The binder, a 112-residue nanobody (VHH), covered a mixed surface on a Streptomyces protein containing a uracil-DNA glycosylase-like domain: an exposed loop, neighbouring hydrophobic side chains and an arginine-rich stretch of helix. All structures and binding effects were computed, and none was measured.

Target sequence: MRFSSETMPGWGRRLTAPCTECGILTHRHRTLDYDGVNTYRPQAGPDPARLEGDSDEPDLEPAWIALIPGNFPFRRFALDEVFHLAGGIAWPGPHHRDYGVAKIAHGACCPMLHPERPDSSRGAGELWQAMRLRMLRDTSRRIG

Starting nanobody: EVQLVESGGGLVQAGGSLRLSCVASGINLEDYTIAWYRQPPGNERDWVATILGEVTYYADSVKGRFTVSRDNAKNTLYLQMNSLEPEDTATYYCWDDENQIWGQGTLVTVSS

A model of the two together, with the target as the first chain:
């Protein structure tokens, strides 16, 4: 039985990519809970072939979460919308060393995932509106 | 290349006001999350305010006294600072989180 070390090289990298739904840039990080177990598990996919994988090991890698670039006052948001970065990993909740700011999950505010203003928190609704205006403006400016 | 250039700092008496500017090039400020931070002498940088689109957020220590605004035609972000206190003495920076870019900073000194 192999016991994982307290550090996993490569898990701390940030990826920058647009949201596939709304097109707004996100910062993507691996996410874990405090005991090092992936707490973000999507419902099982319908396609068993995706679950089998052809790798030589079970996939124990943490899930990815898309975060809104920037730092925001965490008290404006619901606890499950808030993350902090440590070692490039997105951990649930705020952290005291971040002096009242945190990272916010893009999915809580995405104007394509939420056809109407979310009411999960005041902050999520505010960012949804700002991002929706950005999305509509980008669409009207495209020439291609 | 993305650049952020702060200006407008200076010496002011307690109770006074200053307006800081952050001129951006290489990005459109309307489209990005931009923040103001400050670094008091001998201390770490503290978050002051964030703007994304039309939405603004402020640290509790500056709420009601500081206001962020943006002039999209000039691609310039402003920080209006009123009712200044000696603890507001710091070098003020604007920050672009997407590109991980700081400006060079502008010093504000508030005398008692």
């Amino acid at each position: 039985m192999r016991f994982s070390s307290e550090t996993m090289p490569g898990w701390g990298r940030r990826l920058t990519a647009p949201c596939t739904e709304c097109g707004i840039l996100t910062h993507r990080h691996r996410t874990l809970d405090y005991d090092g177990v992936n707490t973000y598990r999507p419902q099982a996919g319908p396609d068993p072939a995706r679950l089998e994988g052809d790798s030589d090991e079970p996939d124990l890698e943490p899930a990815w979460i898309a975060l809104i670039p920037g730092n925001f006052p965490f008290r404006r948001f619901a606890l499950d919308e808030v993350f902090h970065l440590a070692g490039g990993i997105a951990w649930p909740g705020p952290h005291h060393r971040d002096y009242g700011v945190a990272k916010i999950a893009h999915g809580a505010c995405c104007p394509m995932l939420h056809p109407e203003r979310p009411d999960s928190s005041r902050g999520a609704g505010e960012l949804w509106q700002a991002m929706r205006l950005r999305m509509l403006r980008d669409t009207s400016r495209r020439i291609g | 290349e993305v650049q952020l250039v702060e200006s407008g700092g200076g010496l002011v008496q307690a109770g006074g006001s200053l307006r800081l500017s952050c001129v951006a090039s290489g990005i459109n400020l309307e489209d990005y999350t931009i923040a103001w931070y400050r670094q008091p002498p001998g201390n770490e940088r503290d978050w002051v305010a964030t703007i994304l689109g039309e939405v603004t957020y402020y640290a509790d220590s500056v709420k009601g006294r500081f206001t962020v605004s943006r002039d999209n035609a000039k691609n310039t972000l402003y920080l209006q600072m009123n009712s200044l206190e000696p603890e507001d003495t710091a070098t003020y920076y604007c920050w672009d989180d997407e590109n991980q870019i700081w400006g060079q900073g502008t010093l504000v000194t508030v005398s008692s």

Numbering is sequential along each chain rather than by an antibody scheme, and all mutations were in the binder. At the start, its CDR1 faced target R134, R137 and R141 and reached the target's P69–P73 loop. CDR2 lay over target F72 and L127, while CDR3 met target G70 and H27.

## Variant 1: Y57 and D97

With Y57->M and D97->F in place, the binder was predicted to fall far short of the starting sequence. No reliable pose emerged. Y57 had rested on target F72, P73, R76 and L127, while D97 had hydrogen-bonded to the target G70 backbone and paired with K103. Losing either the ring or the acid could have been responsible.

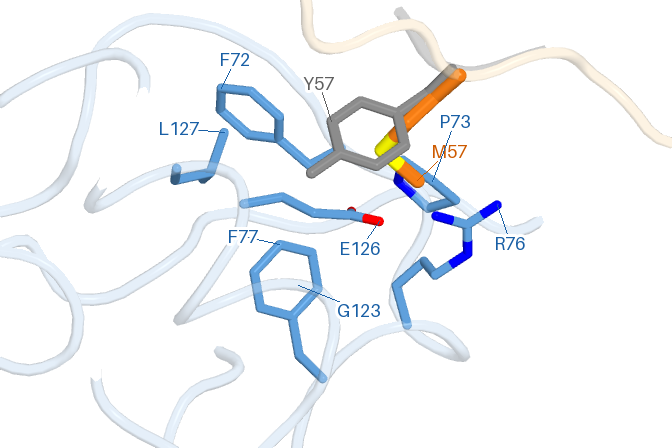
Y57->M overlaid on the earlier pose near target F72, P73 and L127, with the old side chain gray, the new one orange and the target blue. Each close-up shows one of several predicted models, with close polar atoms joined by dashes; a bond that most other predictions lack is treated as absent in the text.

## Variant 2: D31

Mutant D31->Y showed greatly diminished predicted binding. The CDR1 aspartate had formed salt bridges with target R134, R137 and R141. Tyrosine kept the backbone hydrogen bond to R134 and leaned against that residue, but could not pair charges. The lost salt bridges probably outweighed the hydrogen bonds that binder D97 gained to target R14 and H27.

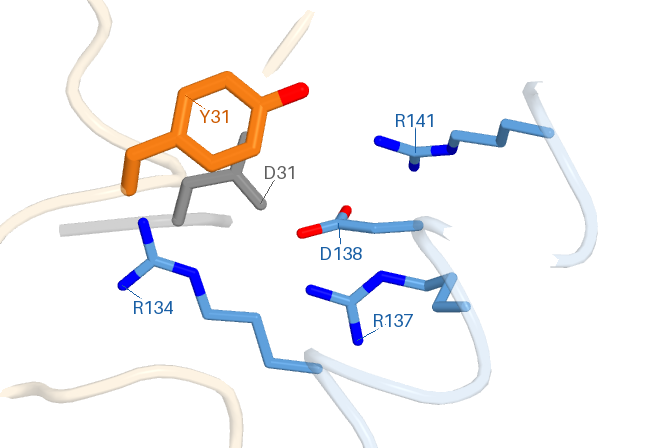
D31->Y beside target R134, R137, D138 and R141.

## Variant 3: Y57 and Q100

Taken together, Y57->F and Q100->E appeared to favor binding in the model. Without the hydroxyl, the CDR2 ring lost its hydrogen bond to target E126, but kept its packing and added target F77. In CDR3, Q100 had only grazed target R14, whereas glutamate formed a salt bridge with it. Either change could have helped, and both entered the parent sequence.

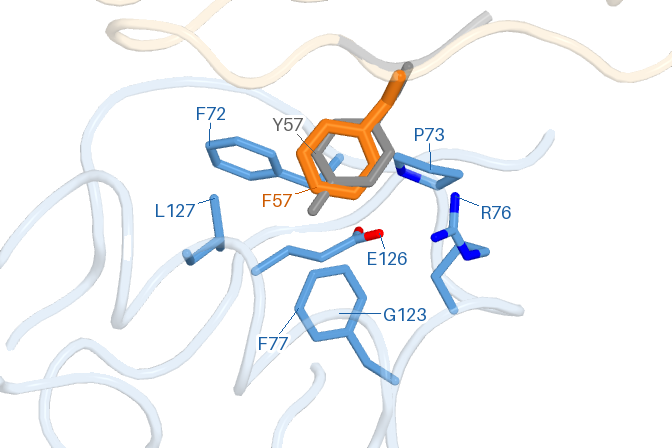
Y57->F among target F72, P73, R76, F77 and L127.

## Variant 4: D31 and E54

Following D31->Y and E54->L, predicted binding was sharply reduced. Y31 hydrogen-bonded to target R141, but the salt bridges to R137 and R141 were gone. Position 54 in CDR2, previously without a lasting contact, merely brushed target L133. Given variant 2, the missing aspartate was the likelier cause.

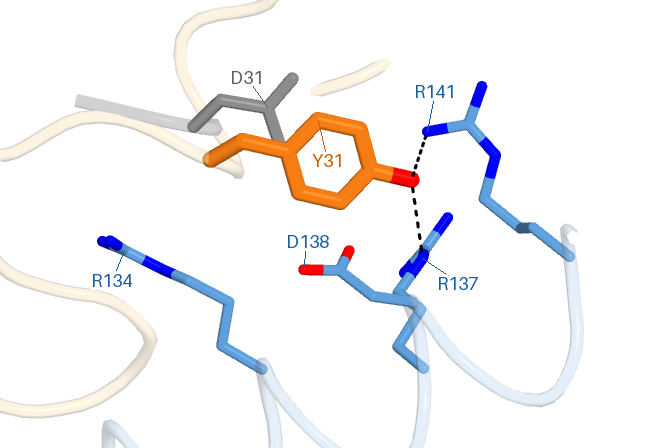
D31->Y facing target R134, R137 and R141.

## Variant 5: T33, L52 and F57

Introducing T33->R, L52->E and F57->V gave much looser predicted binding. The model could not place the binder with confidence. All three original residues had touched target F72, and T33 had also hydrogen-bonded to the target P69 backbone. Adding charges while removing a ring plausibly suited this nonpolar patch poorly.

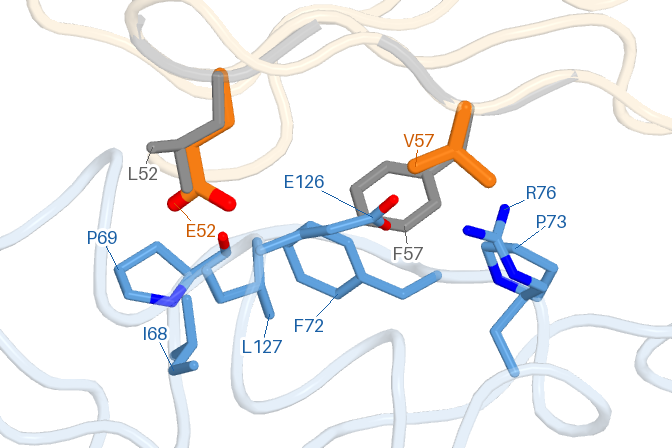
F57->V and L52->E overlaid on the earlier pose around target F72, P73 and L127.

## Variant 6: I34

With I34->M in place, the binder was predicted to outperform the parent sequence, and the mutation was kept. Neither side chain at this CDR1 position held a persistent target contact, so the contacts did not explain the gain. This position usually points into the nanobody core, and an effect on loop support was possible.

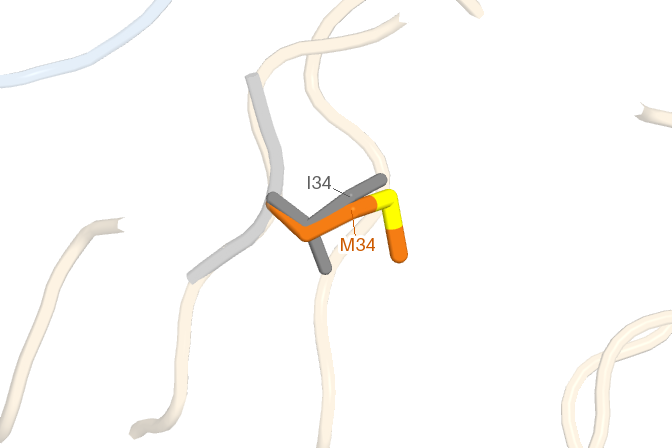
I34->M, with no target residue near enough to be drawn.

## Variant 7: T33 and V55

The T33->W, V55->R mutant had strongly diminished predicted binding. Its pose was uncertain. T33 had fitted against target P69 and G70, where tryptophan may have been too bulky. V55 had lain on target E126 and A130, and arginine brought no evident rescue despite the nearby acid.

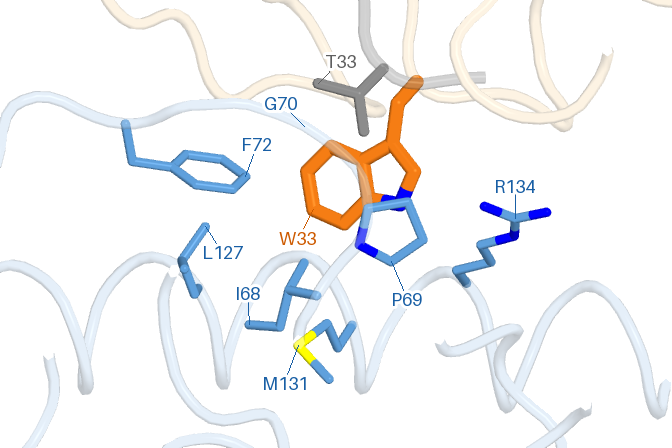
T33->W beside target P69, G70 and F72.

## Variant 8: E30, V55 and F57

As a set, E30->S, V55->E and F57->E appeared to disfavor binding heavily in the model. No dependable complex resulted. Serine could not supply the salt bridges of E30 to target R137 and R141. The new glutamates replaced nonpolar packing near target E126, where charge repulsion may have added to the cost.

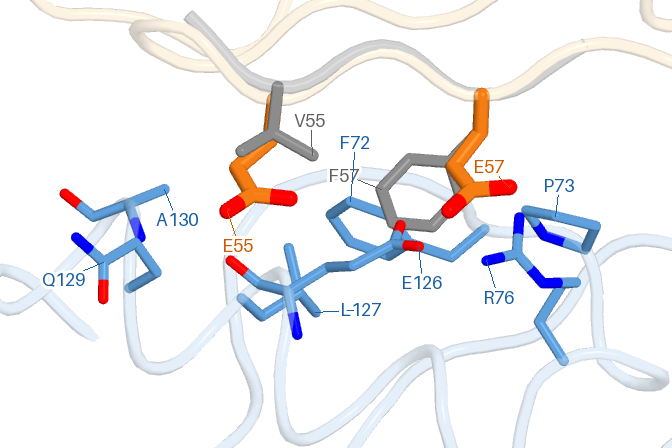
F57->E and V55->E overlaid on the earlier pose near target F72, E126 and L127.

## Variant 9: E30, E54 and E98

Following E30->K, E54->T and E98->Y, modelled binding was greatly reduced. K30 hardly reached target R137 and lost the salt bridges to R137 and R141, as expected for a positive charge facing arginines. Y98 kept a backbone hydrogen bond to target R14 but lost the bond to H27, and T54 gave up a faint contact with target L133. The charge reversal was a plausible cause, though it was not isolated.

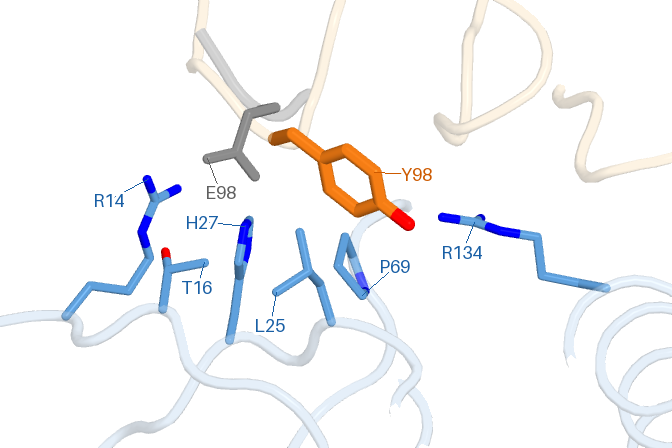
E98->Y near target R14, L25 and H27.

## Variant 10: N28, Y32 and E98

Introducing N28->I, Y32->D and E98->N gave tighter predicted binding, and all three joined the parent sequence. CDR1 positions 28 and 32 had no regular target contact before or after. E98 had hydrogen-bonded to target R14 and H27, whereas the shorter N98 made a backbone hydrogen bond with H27 and settled against target P69. That fit may have helped, but indirect CDR1 effects could not be excluded.

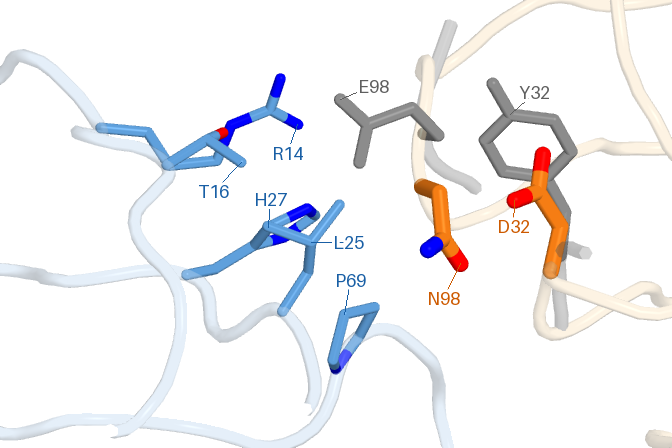
E98->N and Y32->D, with target R14, H27 and P69.

## Variant 11: V55, F57 and E100

With V55->L, F57->Y and E100->P in place, the binder roughly matched the parent sequence in the prediction and was not adopted. L55 additionally reached target L127, while Y57 regained the bond to target E126 but left F77 and L127. Proline removed the salt bridge to target R14. Binder D97 picked up hydrogen bonds to target R14 and H27 as N98 lost its contacts, so gains and losses may have cancelled.

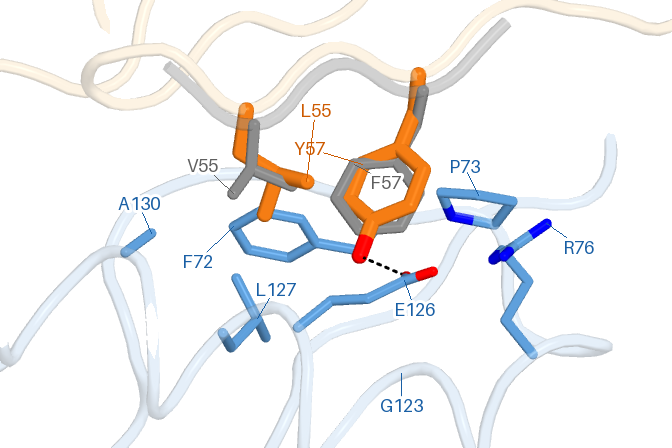
F57->Y and V55->L near target F72, E126, L127 and A130.

## Variant 12: T50, L52 and F57

Mutant T50->D, L52->F, F57->R showed severely diminished predicted binding. The model did not settle on a trustworthy pose. T50 had hydrogen-bonded to the target N71 backbone, and all three residues had contacted target F72. Burying charges there, or crowding it with a larger side chain at 52, could have disrupted the fit.

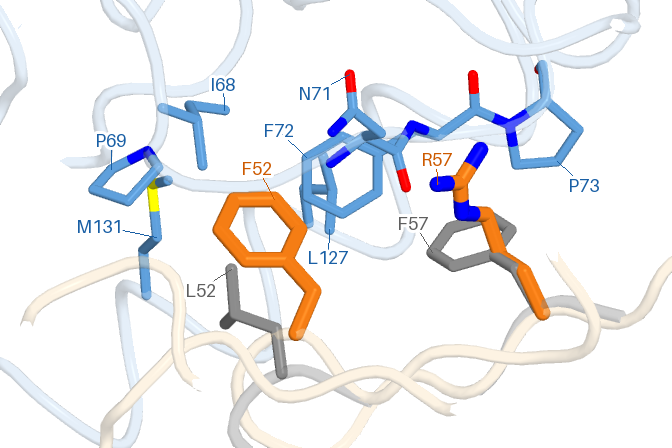
F57->R and L52->F overlaid on the earlier pose around target F72, P73 and L127.

## Variant 13: L52

Taken on its own, L52->V appeared about binding-neutral in the model, and leucine was retained. Valine still met target F72 and also touched L127, while binder F57 lost contact with target R76. Either aliphatic side chain seemed adequate here.

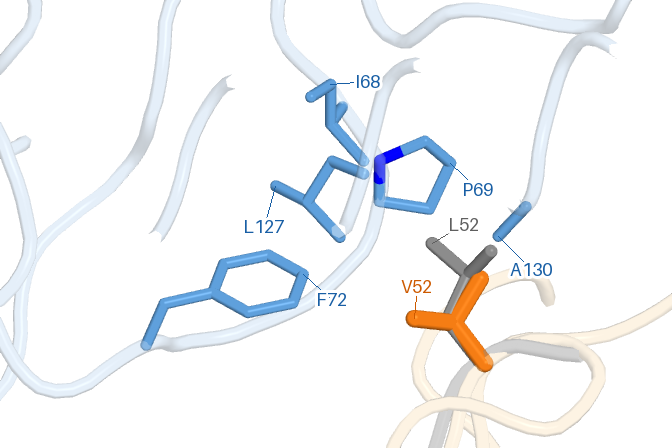
L52->V beside target F72 and L127.

## Variant 14: T50, D97 and E100

Following T50->D, D97->N and E100->R, predicted binding dropped steeply. No credible pose was found. Aspartate again put a charge beside target F72, N97 neutralized a residue lying on target G70, and R100 turned an attraction to target R14 into a likely repulsion. Their separate costs remained unknown.

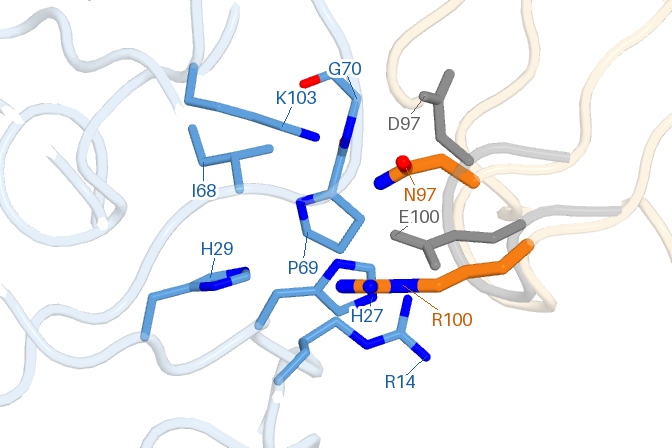
D97->N and E100->R overlaid on the earlier pose near target R14, G70 and K103.

## Variant 15: F57 and N98

Introducing F57->Y and N98->E, both reversions, gave looser predicted binding. Y57 traded contact with target F77 for the hydrogen bond to E126. E98 lay against target L25 instead of engaging H27 and P69. Since tyrosine had been tolerated in variant 11, position 98 may have mattered more, though the backgrounds differed.

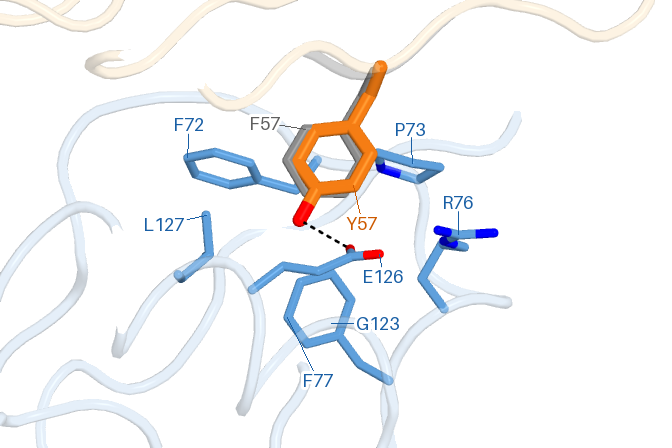
F57->Y among target F72, F77, E126 and L127.

## Variant 16: T33, T50 and F57

With T33->I, T50->S and F57->L in place, the binder was predicted to underperform the parent sequence by a wide margin. Its placement was unreliable, although no charge had changed. Isoleucine lacked a hydroxyl for the target P69 backbone, and serine and leucine offered less surface to target F72. Hydrophobicity alone was apparently insufficient.

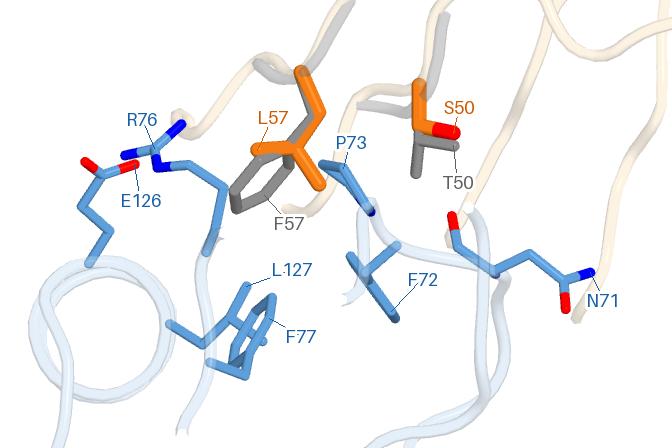
F57->L and T50->S overlaid on the earlier pose near target N71, F72 and P73.

## Variant 17: F57

Mutant F57->W roughly preserved predicted binding and was not carried forward. The indole stayed on target F72, P73 and L127 and hydrogen-bonded to E126, but left R76 and F77. Small contact gains and losses elsewhere accompanied the change. The site seemed able to accommodate a larger aromatic ring without clear benefit.

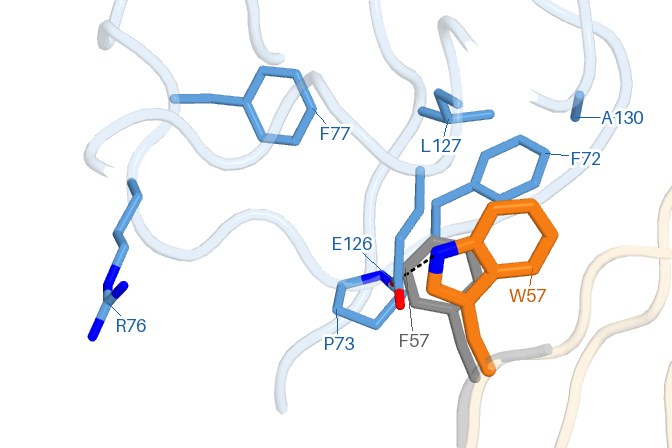
F57->W among target F72, P73, E126 and L127.

## What the predictions favor

The best design was variant 10, which carried N28->I, Y32->D, I34->M, Y57->F, E98->N and Q100->E. It had a confidently modelled interface and was predicted to bind far better than the starting nanobody.

Final nanobody: EVQLVESGGGLVQAGGSLRLSCVASGIILEDDTMAWYRQPPGNERDWVATILGEVTFYADSVKGRFTVSRDNAKNTLYLQMNSLEPEDTATYYCWDDNNEIWGQGTLVTVSS

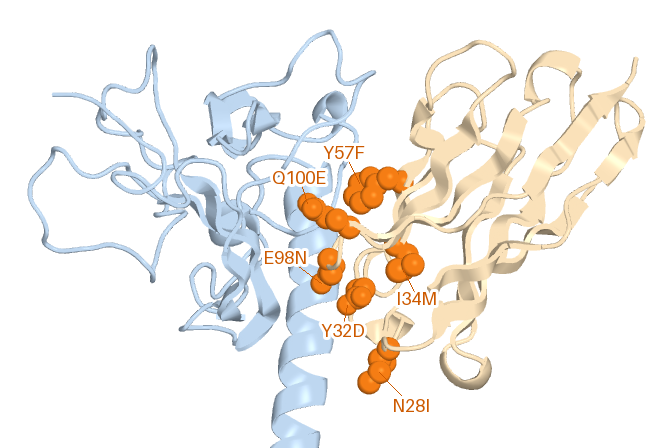
The final complex, with the target pale blue, the binder pale orange and side chains that differ from the start as orange spheres.

The predictions favored an aromatic ring at binder position 57, over target F72, P73 and L127. Phenylalanine was retained and tryptophan did about as well. Aliphatic residues suited 52 and 55, while threonines at 33 and 50 combined close packing with hydrogen bonds to the target loop's backbone. Framework Y37 and W47, never varied, also met that loop.

Around this centre, the predictions favored acids facing target arginines: most clearly D31, probably E30, and less certainly E100, whose loss was tolerated in one combination. In CDR3, D97 lay on target G70, and asparagine seemed to suit 98 beside target H27 and P69. Methionine at 34 helped without lasting target contact.

The predictions argued against tyrosine at 31, positive charges opposite the arginines, charges around target F72, non-aromatic residues at 57 and larger residues at 33. Only the first of these was tested alone, so the others remained inferences from combined mutations.